The target is a Sel1 repeat family protein from Gammaproteobacteria.

Target sequence: MKPGPVTPDRFKPDPFKEGLAAARRGDYATAAQLWGALAAQGDARAQYNLGFLCANGQGVPQDYAKAVEWYTKAADQGFAPAQFNLGVLLSRDDGVPPDYGAALKWYRKAAAQGDGDAQFNIGVTYAVGQGVRQDYVQAFAWYHRAHKAGHETAAKTRDSIAAEMTPEQLAEAGQRVDFS

Starting minibinder: MPRRRRLSPELAYELLFEAFSAALDRQPGLPRRRGRRRRRRARELMSPAQLRAIERLARRVARRAR

The two are predicted to dock like this:
């Protein structure tokens, strides 16, 4: 059987999938090259993956500024993993002052899309008081949301925070999770 | 008897470590790890400086909660 002039794209290399295969082999230089071309064309998945390689110096020199640039492009397109990782980068305290306000805004966008890691990290933000007043009730509620989204340790963390709460705080937290 | 609940240094460290390590769990092309193996991998990927920064922040947070 011979297909017509419109040959299915399934027989052509998919540069994104080729990048994944290269990364699986540990060939991050090839992955960065393939995803870099796609990222320049606006592919949010490739922008996120390239940002990850830049942040960690895999196949390209480690460069947090480049990672922020790539993650921001993907995050602006609504790509939740990029929104989450950008929030983590902005909350780092490693010689450059963290921007906890900006980090929280990006976490909220990812959390609104059901990203359980983002929901968990909002909980941490309130538990420790990073850029917000410390608030165990909010932390409890966010860990509960993260648990419902499938976050592996959020229920244990919620329970650990609950042990630090007063009965009044526990009652308020219960109302919040029931209402949400 | 009610008491002021403050974040212990151990809990603060645990929370912050989990928060920072989650981004590493999303490595392209590799399956995500679970449980103890996930935390072990995260410790291998974090630099000693990053781990020390988490420790310092955890101590600062615990004292602030007082």
């Amino acid at each position: 059987m011979k297909p017509g002039p419109v040959t299915p794209d399934r027989f052509k290399p998919d540069p994104f999938k080729e990048g994944l295969a290269a990364a699986r082999r540990g060939d991050y230089a090839t992955a960065a090259q393939l995803w870099g071309a796609l990222a320049a064309q606006g592919d949010a998945r490739a922008q996120y993956n390239l940002g990850f390689l830049c942040a960690n110096g895999q196949g390209v020199p480690q460069d947090y500024a480049k990672a922020v640039e790539w993650y921001t492009k993907a995050a602006d397109q609504g790509f939740a993993p990029a929104q989450f990782n950008l929030g983590v980068l902005l909350s780092r305290d490693d010689g450059v002052p963290p921007d906890y306000g900006a980090a929280l805004k990006w976490y909220r966008k990812a959390a609104a899309q059901g990203d359980g890691d983002a929901q968990f990290n909002i909980g941490v933000t309130y538990a420790v008081g990073q850029g917000v007043r410390q608030d165990y009730v909010q932390a409890f509620a966010w860990y509960h949301r993260a648990h419902k989204a499938g976050h592996e340790t959020a229920a244990k963390t919620r329970d650990s925070i609950a042990a630090e709460m007063t009965p009044e705080q526990l009652a308020e937290a219960g109302q919040r999770v029931d209402f949400s | 008897m009610p008491r002021r609940r403050r974040l212990s240094p151990e809990l603060a460290y645990e929370l912050l470590f989990e928060a920072f390590s989650a981004a590493l769990d999303r490595q392209p092309g590799l399956p995500r790890r679970r449980g103890r193996r996930r935390r072990r991998r995260a410790r291998e990927l974090m630099s000693p400086a990053q781990l020390r920064a988490i420790e310092r922040l955890a101590r600062r947070v615990a004292r602030r909660a007082r």

Every structure and binding outcome described here comes from computation, and none has been measured in an experiment.

What happens when two binder leucines are replaced together, by p.Leu45Met in helix 2 and p.Leu57Gln in helix 3? The result is a predicted gain. Leu45 has no lasting partner, whereas Met45 rests against target Asn56. Leu57 only grazes target Tyr100 and Gln130, while Gln57 hydrogen-bonds to Tyr100 and lies against target Asp93.

An amide plausibly suits these polar neighbors, but the credit cannot be assigned to either mutation, especially as contacts also shift elsewhere: binder Gln27, for example, gains a hydrogen bond to target Gln58. Both mutations are carried forward into the parent sequence, the best design so far, from which each new mutant is made and against which it is judged.

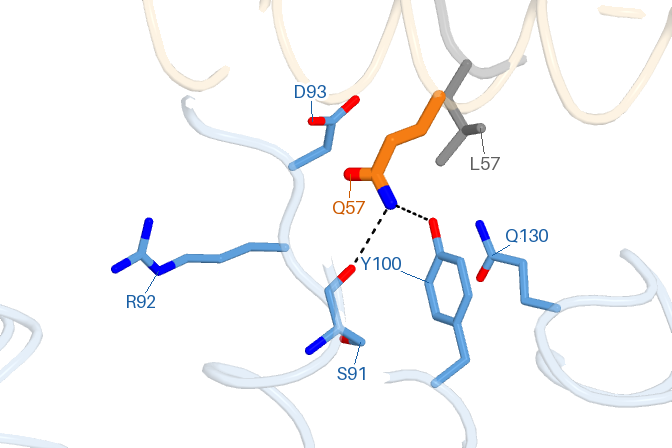
The p.Leu57Gln site, with the old side chain in gray, the new one in orange, and target Ser91, Arg92, Asp93, Tyr100 and Gln130 in blue. Dashes in these pictures mark polar contacts in a single prediction; some don't hold up in repeat predictions, and the text doesn't count them.

How does helix 3 respond to p.Gln50Leu with p.Ala53Gly? The pair is predicted to be neutral. Binder position 50 trades a hydrogen bond to target Tyr64 for packing against target Arg92, perhaps an even exchange. Position 53 only brushes target Asp93 as either alanine or glycine. Although binder Arg56 gains a salt bridge to that aspartate, the parent sequence stays.

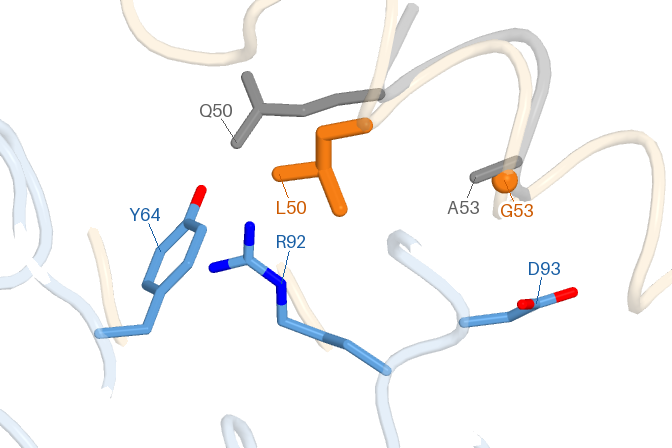
Mutations p.Gln50Leu and p.Ala53Gly, with target Tyr64, Arg92 and Asp93.

Does it matter if p.Leu30Lys puts a positive charge in the loop after helix 1? Predicted binding hardly moves. Leu30 makes no stable contact with the target, and the lysine merely skims target Ala23 and Tyr28. Neither side chain seems engaged enough for its chemistry to count, and the mutation is left behind.

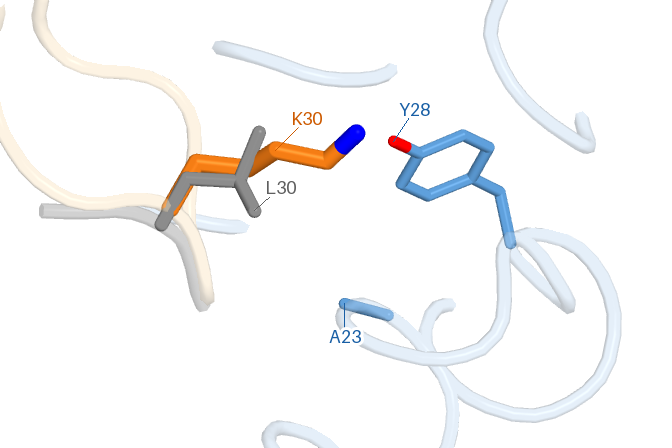
The p.Leu30Lys site beside target Ala23 and Tyr28.

What about p.Glu18Pro, within helix 1? This mutation is expected to hurt, and it is dropped. Glu18 lies against target Phe120 and hydrogen-bonds to target Thr153; proline keeps the packing but cannot make the bond. Binder Gln27 also loses its hydrogen bond to target Gln58. Because proline lacks the backbone NH that stitches a helix together, strain in the helix may add to the cost of the missing polar contact.

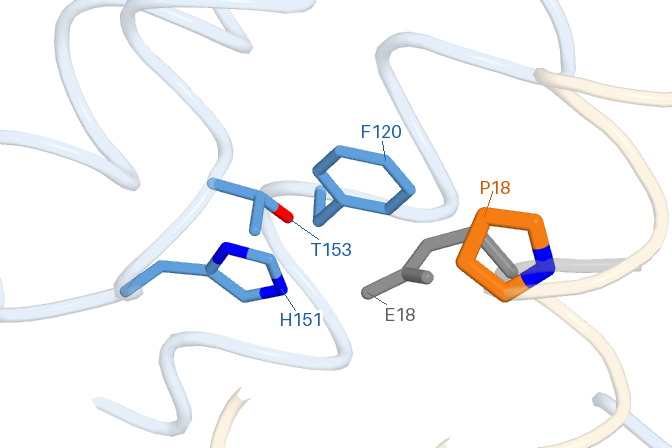
Mutation p.Glu18Pro, with target Phe120, His151 and Thr153.

What does an aromatic ring near the binder's N-terminus do, as in p.Arg3Tyr? It leaves predicted binding about where it was. Neither arginine nor tyrosine settles against the target from this loop position, which probably explains why so different a side chain matters so little. Arg3 stays.

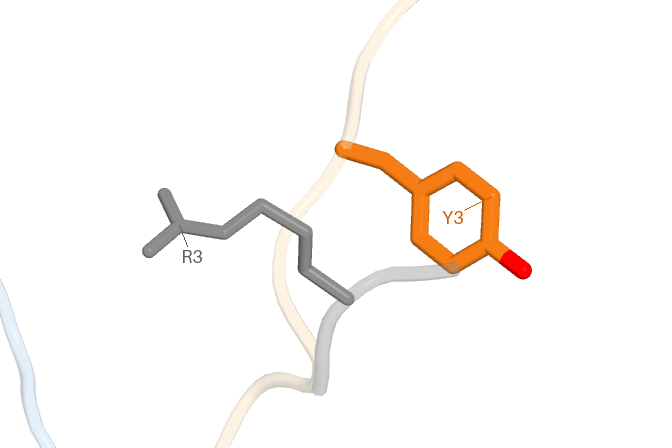
The p.Arg3Tyr site, with the old binder laid onto the new pose and no target residue near enough to draw.

How do two loop mutations, p.Met1Tyr and p.Gly29Met, fare together? They bring a large predicted loss and are discarded. Binder position 1 has no steady partner before or after. The backbone of Gly29, however, hydrogen-bonds to target Arg24, and Met29 gives this up to lean on target Ala23. Nearby, binder Gln27 loses its hydrogen bonds to target Tyr28 and Gln58.

Glycine can adopt backbone angles that are difficult for other residues, so replacing it may reshape this loop. That makes position 29 the likelier cause, though it is not tested alone.

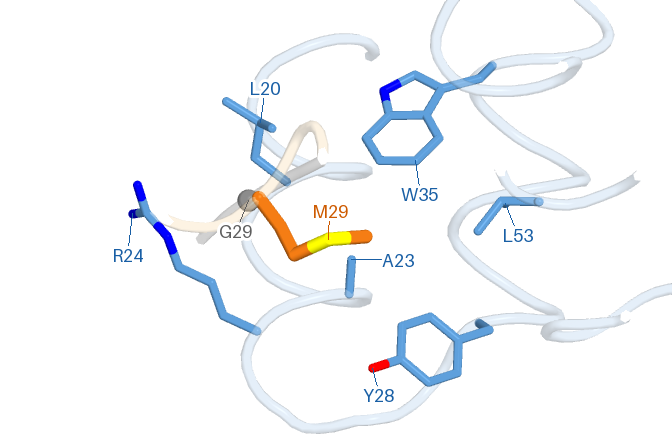
Mutation p.Gly29Met among target residues including Ala23, Arg24, Tyr28 and Trp35.

What does p.Ala53Gly do by itself? It is predicted to be neutral. The light touch on target Asp93 persists without the methyl group, and binder Arg56 and Gln57 gain hydrogen bonds to that residue's backbone. Glycine's tendency to loosen a helix might offset those additions. The parent sequence keeps its alanine.

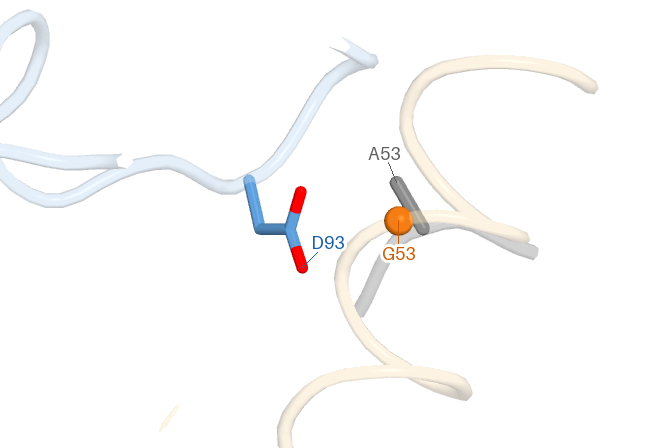
Mutation p.Ala53Gly next to target Asp93.

And if p.Glu18Gln is combined with p.Gln50Leu? No real change in binding is predicted, so neither is adopted. Gln18 preserves both the packing against target Phe120 and the hydrogen bond to target Thr153, while Leu50 again swaps target Tyr64 for Arg92. Set beside the proline mutant, this suggests that binder position 18 can do without its charge as long as the residue suits a helix and can hydrogen-bond.

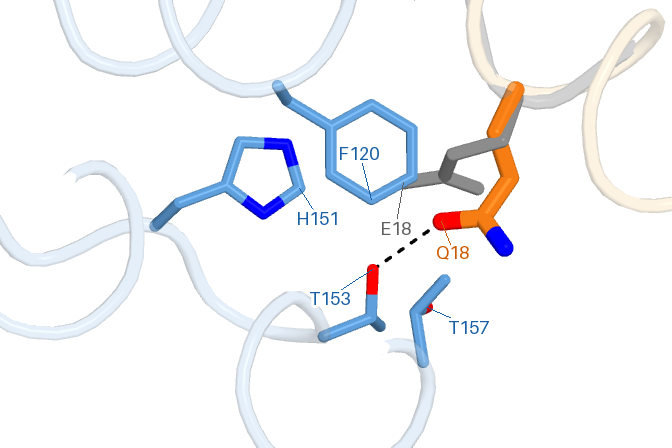
The p.Glu18Gln site, with target Phe120, His151, Thr153 and Thr157.

What follows from trimming a long side chain in helix 2 with p.Arg38Ala? The predicted effect is negligible, even though the salt bridge from Arg38 to target Asp117 disappears. Binder Arg26 now nestles against that aspartate and may compensate. A salt bridge seen in a model can thus be dispensable, but with nothing gained, Arg38 remains.

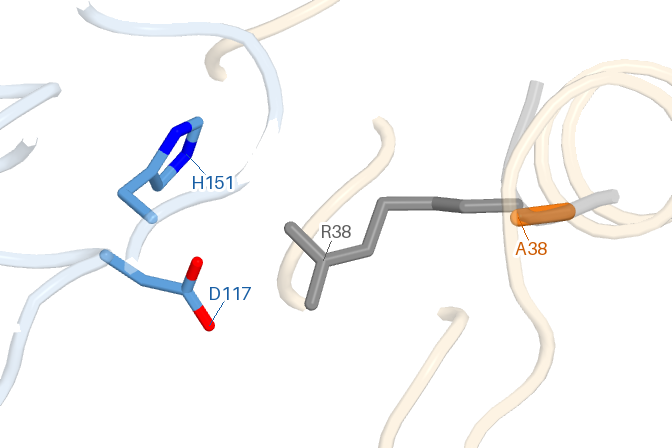
Mutation p.Arg38Ala, with target Asp117 and His151.

How does a mutant carrying p.Glu14Gln in helix 1 and p.Gln57Ala in helix 3 compare? It is expected to bind about as well as the parent sequence, which is retained. Position 14 has no lasting target contact in either form. Ala57 gives up the glutamine's packing against target Asp93 and its hydrogen bond to target Tyr100. The contacts do not explain why this costs so little, and the result cautions against crediting the earlier gain to those interactions alone.

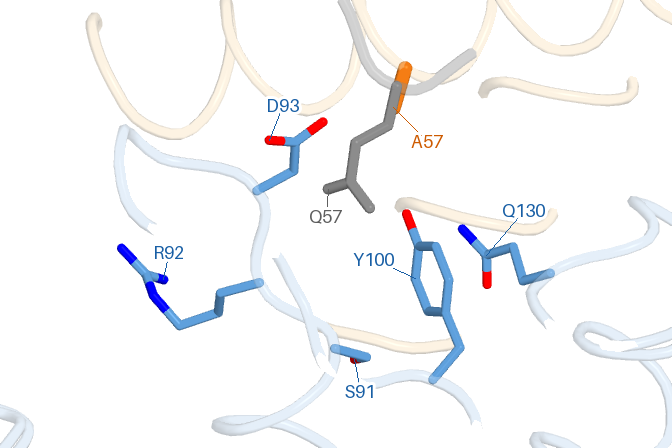
The p.Gln57Ala site, with target Ser91, Arg92, Asp93, Tyr100 and Gln130.

What comes of exchanging arginines for lysines through p.Arg5Lys and p.Arg56Lys? The prediction is neutral. In the N-terminal loop, Lys5 keeps the backbone hydrogen bond to target Tyr136 and the salt bridge to target Glu164, so either positive residue appears to serve. In helix 3, Lys56 loses only a glancing contact with target Asp93. Both arginines stay.

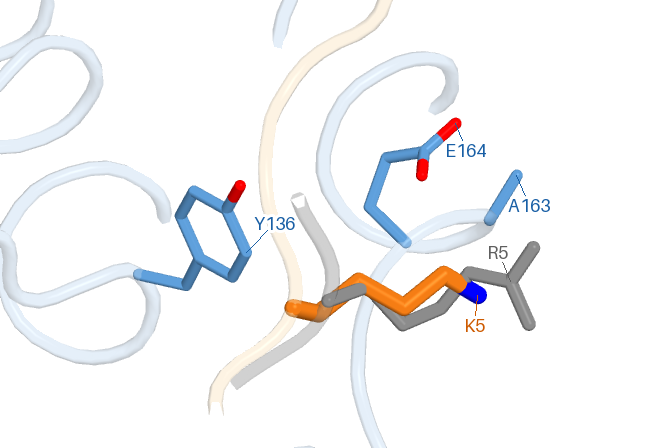
Mutation p.Arg5Lys, with target Tyr136, Ala163 and Glu164.

What is the effect of p.Leu24Tyr, toward the end of helix 1? It is predicted to boost binding. Leu24 scarcely reaches target Phe52 and Asn56, whereas tyrosine packs against Asn56 and hydrogen-bonds to target Arg92. Its longer, rigid side chain and hydroxyl tip seem to span a gap that leucine cannot.

Elsewhere, binder Met45 gains contact with target Phe52 and binder Leu16 with target Val128, while binder Gln57 exchanges its hydrogen bond to target Tyr100 for one to the backbone of target Asp93. As the only mutation, Tyr24 earns the credit, and it joins Met45 and Gln57 in the parent sequence.

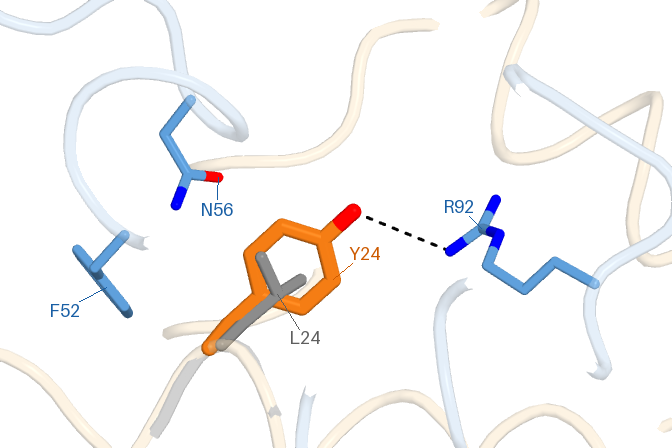
Mutation p.Leu24Tyr, with target Phe52, Asn56 and Arg92.

How does helix 1 take two polar substitutions, p.Leu11Asn and p.Ala19Thr? Together they are predicted to be deleterious, and neither is kept. Asn11 loses the leucine's faint contacts with target Ser160, Ile161 and Glu164. Thr19 retains the alanine's backbone hydrogen bond to target Asn121 and its contact with target Val124, and it also presses against Asn121.

Meanwhile, binder Leu7 and Leu16 lose their packing against target Tyr136 and Val128, respectively. The branched threonine may nudge the helix, or the asparagine may weaken its hydrophobic face; this mutant cannot separate the two.

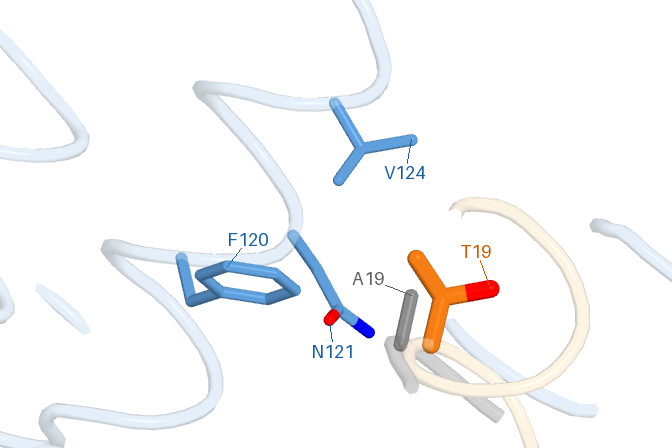
The p.Ala19Thr site, with target Phe120, Asn121 and Val124.

Does p.Arg6Lys, in the N-terminal loop, make a difference? Essentially none is predicted. Both side chains carry a positive charge and make only marginal contact with target Tyr136 and Glu164, so there is probably little to disturb. The parent sequence is unchanged.

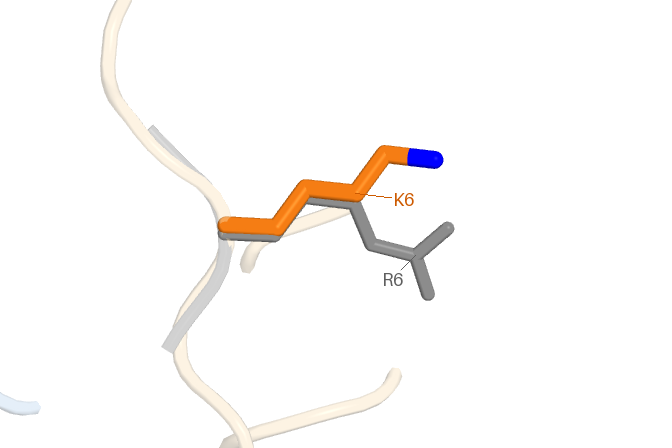
Mutation p.Arg6Lys, with no target residue close enough to be shown.

What if leucine returns at two positions, through p.Tyr24Leu and p.Gln57Leu? The double reversion is predicted to diminish binding. Leu24 forfeits the packing against target Asn56 and the hydrogen bond to target Arg92. In the parent sequence, Gln57 now hydrogen-bonds to target Gln130 and to the backbone of target Ser91 and Asp93, which a leucine side chain cannot do. The salt bridge between binder Arg60 and target Asp93 also goes.

The outcome agrees with the predicted benefit of Tyr24, but leaves the share of position 57 unresolved. Tyr24 and Gln57 both stay.

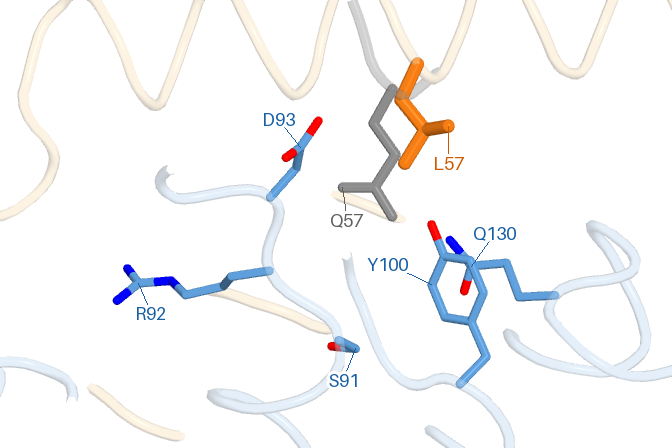
Mutation p.Gln57Leu, with target Ser91, Arg92, Asp93, Tyr100 and Gln130.

Where does pairing p.Tyr24Asp with p.Ala53Ser lead? It gives a predicted loss and is set aside. Asp24 forms a salt bridge with target Arg92 but no longer lies against target Asn56, and binder Met45 loses its packing against target Phe52 and Asn56. Ser53 replaces the alanine's contact with target Asp94 by a hydrogen bond to the backbone of target Asp93. A reasonable inference is that charge pairing cannot replace the ring's bulk at position 24, although the serine may contribute.

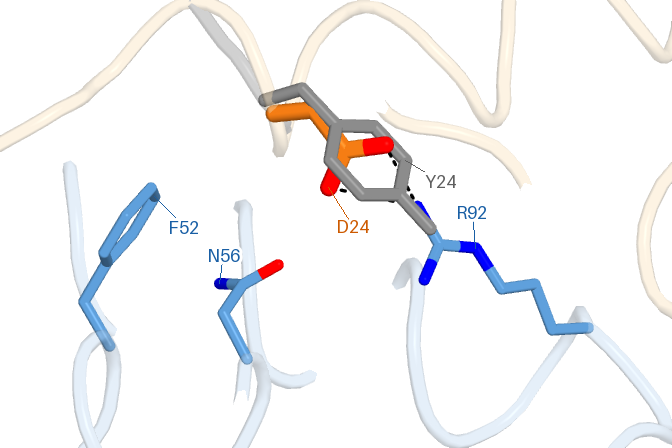
The p.Tyr24Asp site, with target Phe52, Asn56 and Arg92.

The best design overall carries p.Leu24Tyr, p.Leu45Met and p.Leu57Gln. It is predicted to bind better than the starting minibinder, and its interface is modelled with confidence.

Final sequence: MPRRRRLSPELAYELLFEAFSAAYDRQPGLPRRRGRRRRRRAREMMSPAQLRAIERQARRVARRAR

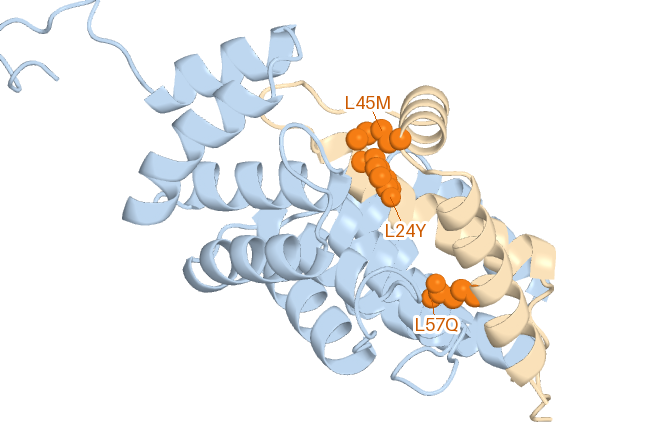
The whole final complex, with the target in pale blue, the binder in pale orange and the side chains that differ from the start as orange spheres.

Against this target, the predictions favor a binder whose helix 1 presents a largely hydrophobic face. Binder Leu15, Leu16 and Ala19 cover target Val124 and Val128, while binder Phe20, Ala22 and Ala23 meet the surface around target Phe84 and Val88. Binder Arg26 adds salt bridges to target Asp115 and Asp117. Most of these positions are never varied, so their importance is inferred from the modelled contacts. The clearest preference is for tyrosine at binder position 24, reaching both target Asn56 and Arg92. Position 18 accepts glutamate or glutamine, either of which hydrogen-bonds to target Thr153.

Beyond that helix, the predictions favor keeping the binder's Gln27, Pro28 and Gly29 loop against target Arg24, Tyr28, Trp35 and Phe52. Binder Met45 beside target Asn56 and binder Gln57 beside target Asp93 are favored as a pair, with their separate contributions uncertain. The substitutions tried at binder positions 3, 5, 6, 14, 30, 38, 50 and 56 change little. The predictions argue against proline at position 18 and leucine at 24 and, on the less direct evidence of double mutants, against methionine at 29, aspartate at 24 with serine at 53, and asparagine at 11 with threonine at 19.